Biochemist: The target is the DUF1844 domain-containing protein from Kryptobacter tengchongensis.

Its sequence is: MKSMSLFEQLVFILYTQGWEQLGKIPNPITGKIEKKLEEAKFTIDLLDMLKEKTKGNLTEDEIRFLEYSISQLKINYFFEVENERKQKSETTPQNQS

The starting minibinder is: SEEEEKKLSEERKENARRDVKVLEHVIRFLERLQREEDEAEREEGRGEPSPANLLIRANLARFRAAYEYWKKIIQ

Co-folded model of the target and the binder:
Amino acid sequence: MKSMSLFEQLVFILYTQGWEQLGKIPNPITGKIEKKLEEAKFTIDLLDMLKEKTKGNLTEDEIRFLEYSISQLKINYFFEVENERKQKSETTPQNQS
Amino acid sequence: SEEEEKKLSEERKENARRDVKVLEHVIRFLERLQREEDEAEREEGRGEPSPANLLIRANLARFRAAYEYWKKIIQ
Repeated sequence: MKSMSLFEQLVFILYTQGWEQLGKIPNPITGKIEKKLEEAKFTIDLLDMLKEKTKGNLTEDEIRFLEYSISQLKINYFFEVENERKQKSETTPQNQS
Repeated sequence: SEEEEKKLSEERKENARRDVKVLEHVIRFLERLQREEDEAEREEGRGEPSPANLLIRANLARFRAAYEYWKKIIQ
């Protein structure tokens, strides 16, 4: 049984950064929860870049962990984007003067 | 209006419930990673946790704290 590779540890760091940027866990420095959806997208793009640059050079476990991480962050990113769009379209700020 | 406030409150509770389920899933995943790392460390040696194990533990604490926070909000 092998421990986490350095590659998996790098992916894990980006994965948890993505969850923080999605507003699901606190920022480790400030202790506050904030949604930073543009930064979350950038983190997902970094993981996609890692997938492309490492194609053919990963173990089965590394591929599985990387793809899982990307999938989970993307699903929740798109959900958060849709939630923001819905809230903007349903909220009318100056209906009542 | 009172109906609009109720709709917003229900939407926030539904979002919080979904966040709790996401956190539960991630926590179970991290707990499995921690177990696997613990087993690997026992097979190779003893003593203090590896940097990988410390990384997992630190983040598991963050996810657990967030989980407990949102559960209190829903109740």

Structural biologist: Every structure and outcome here is a computed prediction, with no experiment to confirm it.

Biochemist: Binder F63, on helix 2, rests against target W19 and I25. What does F63W do?

Structural biologist: Predicted binding is reduced, so the starting sequence remains the working design. The variant cannot be placed reliably on the target, but tryptophan's double ring may be too large for this hydrophobic site.

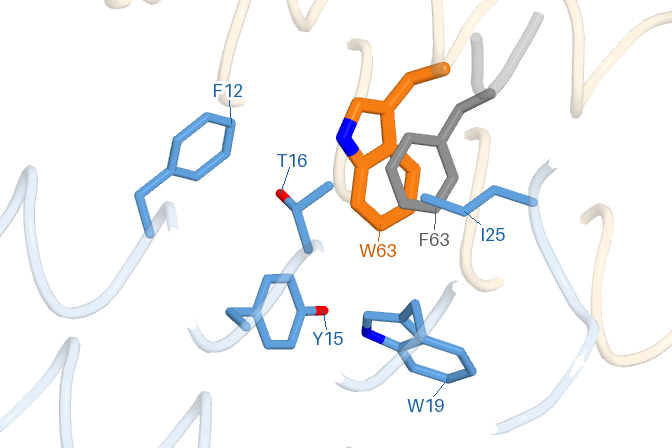
Binder change F63W, with the old side chain gray, the new one orange, and target F12, Y15, T16, W19 and I25 blue. Dashes in these pictures mark polar contacts in a single prediction; the description keeps to bonds found in a majority of the models.

Biochemist: F29E/L55N/F63N pairs a change at that site with two others. Binder F29 touches target Y15, F65 and Y68, and L55 touches target F12 and I13. How does it fare?

Structural biologist: It ranks lower and is dropped. No dependable complex emerges. Making three hydrophobic side chains polar probably sacrifices nonpolar burial, though their individual effects can't be separated.

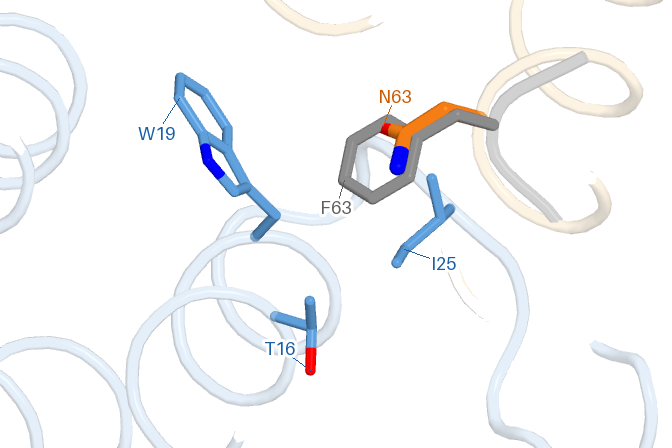
Binder change F63N, overlaid on the earlier design's pose, with target T16, W19 and I25.

Biochemist: On helix 1, binder N15 only grazes target F79 and N83. What about N15Q?

Structural biologist: The calculation disfavors it, so N15 stays. Glutamine keeps the amide and adds a methylene. The binder's placement becomes uncertain, and the contacts don't explain why.

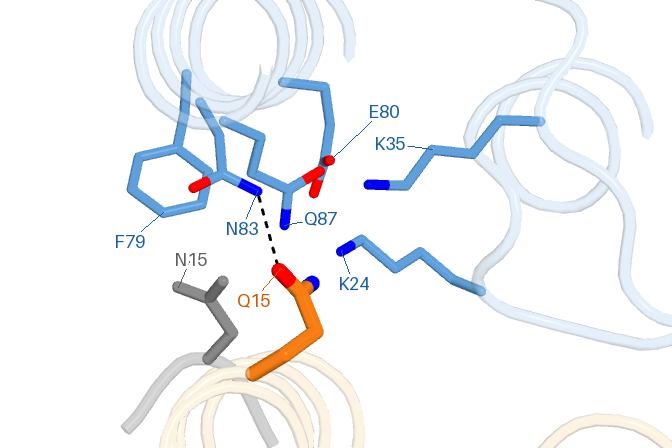
Binder change N15Q near target F79, E80, N83 and Q87.

Biochemist: Binder E11 sits near target E90, which is also negative. What happens with E11R?

Structural biologist: The modelled interaction gets stronger, and this becomes the working design. R11 forms a salt bridge with target E90, hydrogen-bonds to N83 and lies against Q87. Elsewhere, binder L55 reaches target Q9, and binder W70 reaches target I33. Turning repulsion into attraction is the likely benefit.

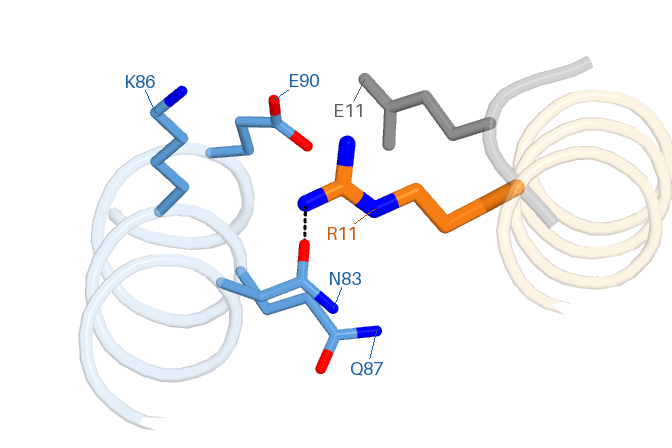
Binder change E11R with target N83, K86, Q87 and E90.

Biochemist: Binder V22 leans on target W19. How does V22Q compare?

Structural biologist: It ranks far lower and is set aside. Q22 still touches target W19 and adds a hydrogen bond to N76, but binder L23, F29 and L33 lose contact with target K24, Y15 and F12, respectively. In these surroundings, the new bond may not repay the disturbed packing.

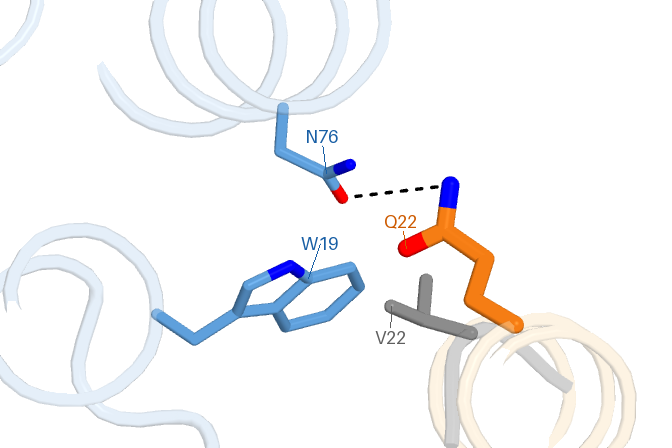
Binder change V22Q beside target W19 and N76.

Biochemist: Binder R18 lies against target F79. What comes of R18F?

Structural biologist: It is predicted to be very harmful, so arginine stays. Pairing aromatic rings sounds plausible, yet no trustworthy arrangement results. Perhaps the site suits a flexible chain with a water-exposed tip better than a rigid ring.

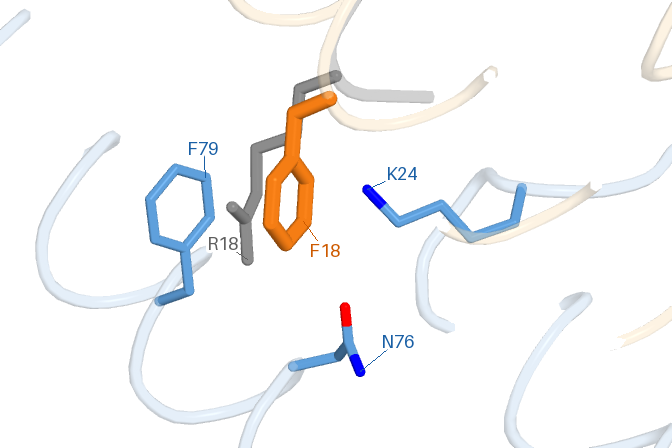
Binder change R18F with target K24, N76 and F79.

Biochemist: And L30F, where the binder's leucine meets target F12?

Structural biologist: Predicted binding is greatly reduced, and the change is discarded. The complex is too uncertain to read contacts from, but the larger ring may fit poorly against target F12.

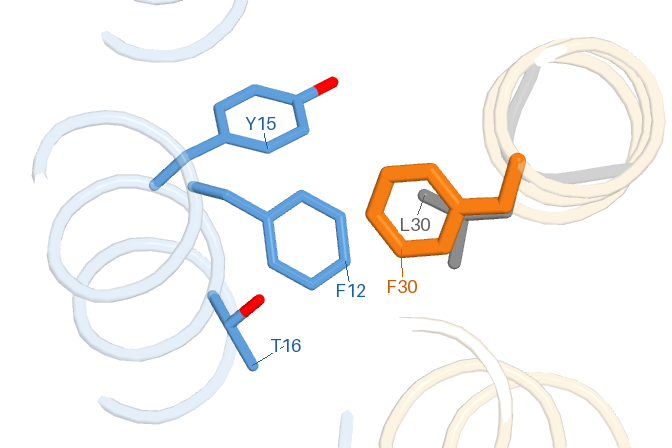
Binder change L30F near target F12, Y15 and T16.

Biochemist: In R18F/E36D/A52L, binder R18 starts on target F79, E36 on target M1, and A52 on target M4 and Q9. What is the result?

Structural biologist: The calculation strongly disfavors it, and nothing is kept. Again the binder has no reliable placement. R18F was damaging alone and could account for this, so we learn little about the other two.

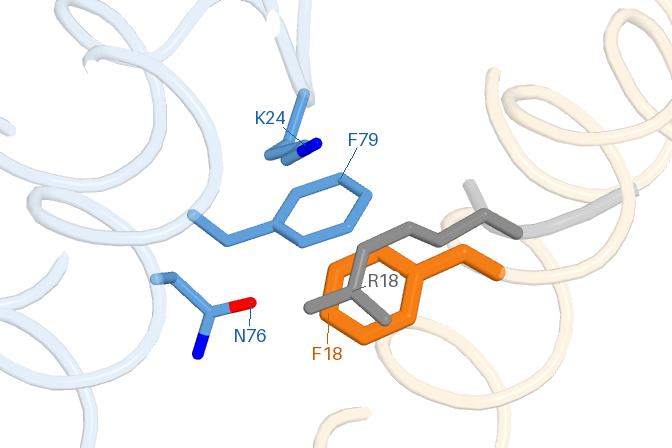
Binder change R18F from the combined design, with target K24, N76 and F79.

Biochemist: Consider D19N/V22Q/A66G. Binder D19 forms a salt bridge with target K24 but sits near target E80. Binder V22 touches target W19, and binder A66 touches target I25. Where does this land?

Structural biologist: Predicted binding is improved, and all three changes join the working design. N19 hydrogen-bonds to target K24, while Q22 bonds to both K24 and N76 and stays against W19. G66 only skims the target's K24 to P26 loop. Binder N59 gains a hydrogen bond to target T16, though binder F29 loses target Y15 and Y68.

Since V22Q alone ranked far lower, context matters. Removing the negative charge near target E80 may favor the polar network, or glycine may let the loop settle closer. No design separates these possibilities.

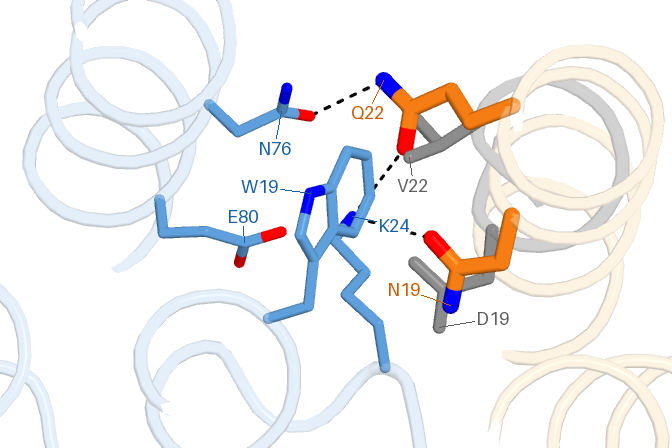
Binder changes V22Q and D19N with target W19, K24, N76 and E80.

Biochemist: What about L8F/L30F/E37L? Binder L8 has no stable partner, L30 touches target F12, and E37 hydrogen-bonds to target S3.

Structural biologist: The modelled interaction gets weaker, so the working design stands. F8 finds no partner either. F30 reaches target F12, Y15 and F65, but binder F29 loses F65, and L37 cannot make the side-chain hydrogen bond. Either competition between neighboring rings or the missing bond could contribute.

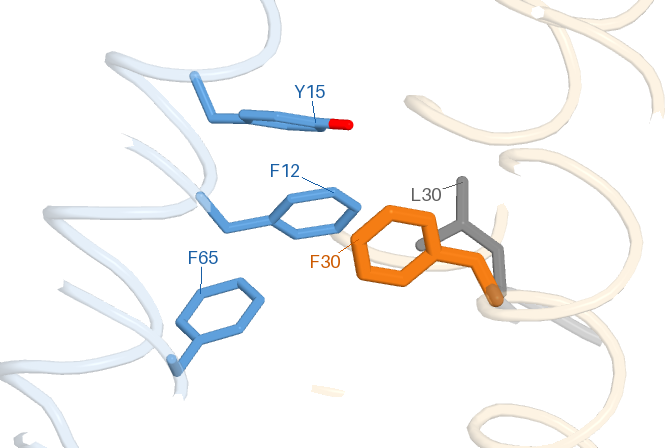
Binder change L30F among target F12, Y15 and F65.

Biochemist: Binder K72 makes no lasting contact with the target. Does K72R matter?

Structural biologist: Predicted binding is essentially unchanged, and K72 is retained. Arginine also stays clear of the target, so keeping the charge at this position probably leaves the interface undisturbed.

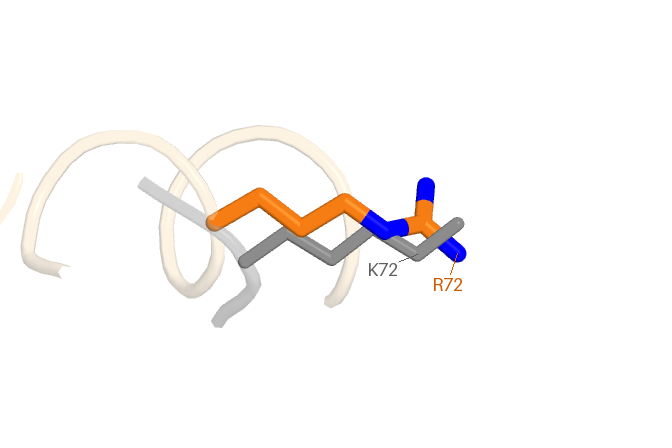
Binder change K72R, with no target residue near enough to draw.

Biochemist: How does L30I do, given binder L30's contact with target F12?

Structural biologist: It ranks higher and becomes the working design. I30 still touches target F12. Binder V26 gains target Y15, binder F29 regains target Y68, and binder E37 hydrogen-bonds to the backbone of target M4. Isoleucine is leucine's size but branches nearer the backbone, a shape that may seat the helix better without phenylalanine's bulk.

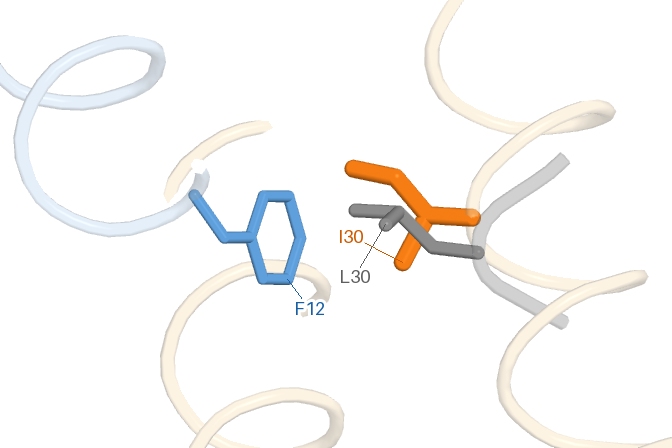
Binder change L30I beside target F12.

Biochemist: I56V/N59Y/F63L alters helix 2. Binder I56 touches target M4 and F12, and N59 touches target F12 and hydrogen-bonds to T16. Binder F63 now spans target Y15, T16, W19 and I25. What follows?

Structural biologist: The modelled interaction gets much weaker, and none of these is adopted. V56 keeps its partners. Y59 spreads onto target Y15 and I25 but loses the T16 hydrogen bond, while L63 merely brushes I25. Binder Q22 also comes off target W19. Losing the ring at 63 and the bond at 59 plausibly outweighs the tyrosine's added contacts.

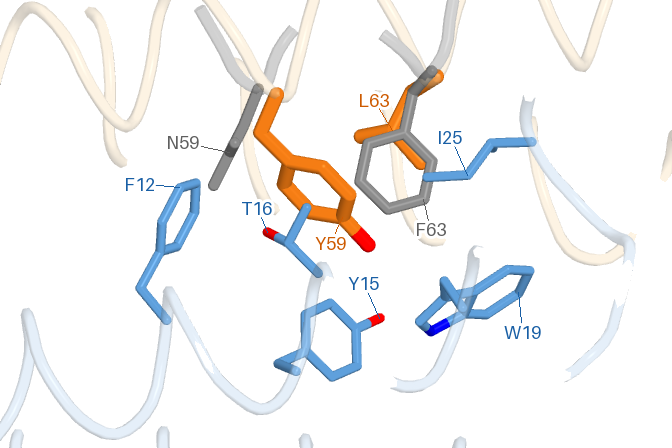
Binder changes N59Y and F63L with target F12, Y15, T16, W19 and I25.

Biochemist: Take R18L/L33W/L55F. Binder R18 touches target F79 near the like-charged K24, L33 grazes target M4, F12 and F65, and L55 rests on target Q9, F12 and I13. How does it rank?

Structural biologist: Far lower, so it is dropped. L18 keeps target F79, W33 lies against target M4, E8 and F65, and F55 adds target M4. However, binder A52 loses target Q9, and binder N59 loses its packing against target T16. The larger rings may prop the surfaces apart, though no single change can be blamed.

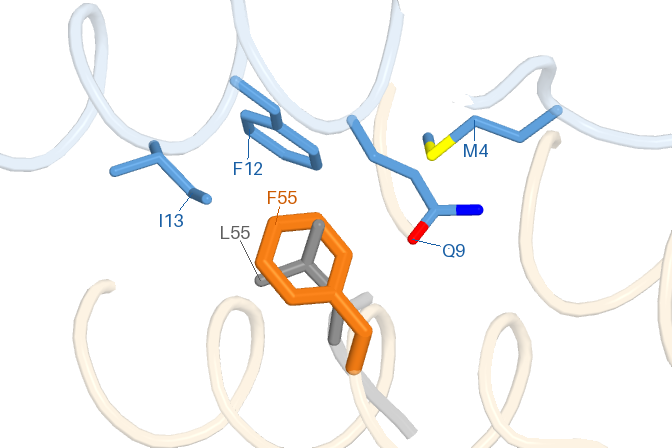
Binder change L55F with target M4, Q9, F12 and I13.

Biochemist: And E37R/L55E/F63M? Binder E37 hydrogen-bonds to target S3 and the M4 backbone, while binder L55 and F63 cover the patches around target I13 and W19.

Structural biologist: That set is predicted to be very harmful and isn't carried forward. R37 keeps the backbone bond but loses the one to target S3. E55 has no persistent contact, and M63 holds target Y15, T16 and W19 but lets go of I25. A charge facing a nonpolar patch is probably costly, and methionine may fill the ring's space incompletely.

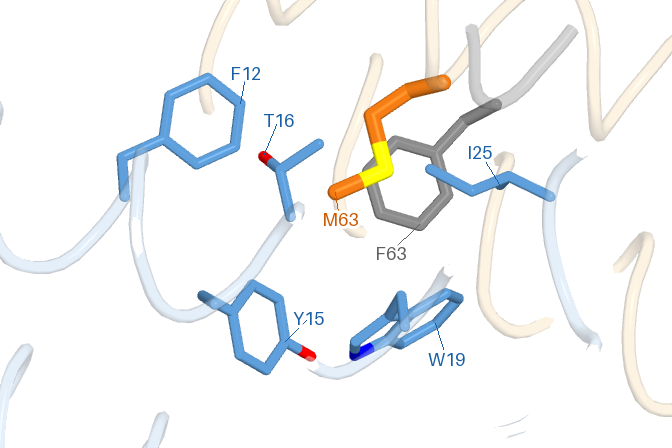
Binder change F63M near target Y15, T16, W19 and I25.

Biochemist: In R11Q/R18T/E37K, binder R11 starts against target Q87 and E90, R18 against target F79, and E37 bonded to target S3 and M4. What is the effect?

Structural biologist: Predicted binding is reduced, leaving the working design as it was. Q11 and T18 no longer engage the target steadily, and K37 scarcely reaches target S3. The lost salt bridge, packing and hydrogen bonds probably share the cost.

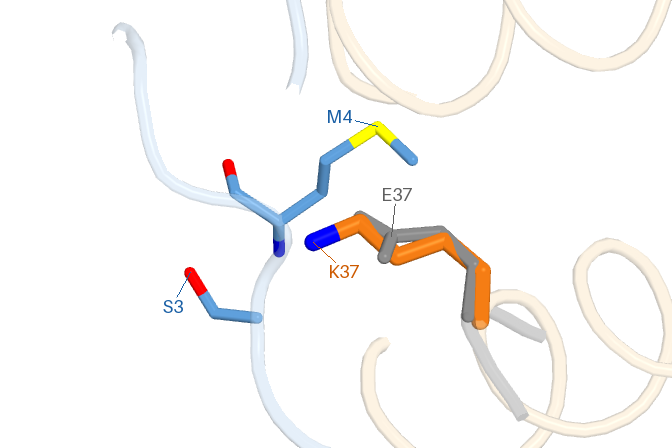
Binder change E37K beside target S3 and M4.

Biochemist: Which design comes out best overall?

Structural biologist: The one carrying E11R/D19N/V22Q/L30I/A66G. It ranks far higher than the start, and its interface is predicted with confidence.

Its sequence is: SEEEEKKLSERRKENARRNVKQLEHVIRFIERLQREEDEAEREEGRGEPSPANLLIRANLARFRAGYEYWKKIIQ

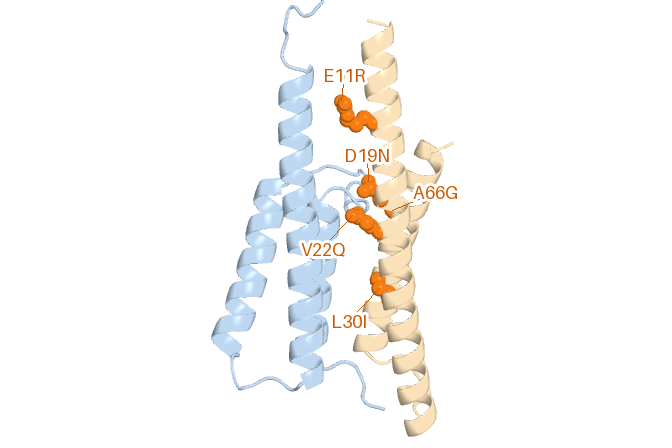
The whole final complex, with the target pale blue, the binder pale orange and side chains that differ from the start as orange spheres.

Biochemist: So what does this target want from a binder?

Structural biologist: The predictions favor a closely fitted hydrophobic center: binder F63 across target Y15, T16, W19 and I25, binder I30 and L55 around target F12, and binder F29 on target F65 and Y68.

Around it, they favor matched polar groups. Binder R11 pairs with target E90, and the amides N19 and Q22, introduced alongside G66, engage target K24, with Q22 also reaching N76. The best design also keeps binder R18 on target F79, N59 bonded to target T16, and E37 bonded to target S3 and M4.

They disfavor tryptophan at binder position 63, phenylalanine at 18 or 30, and V22Q by itself. Combinations that make the center polar, remove the ring at 63 or enlarge 33 and 55 also rank lower. Extra contacts at one position are a poor guide when its neighbors lose theirs.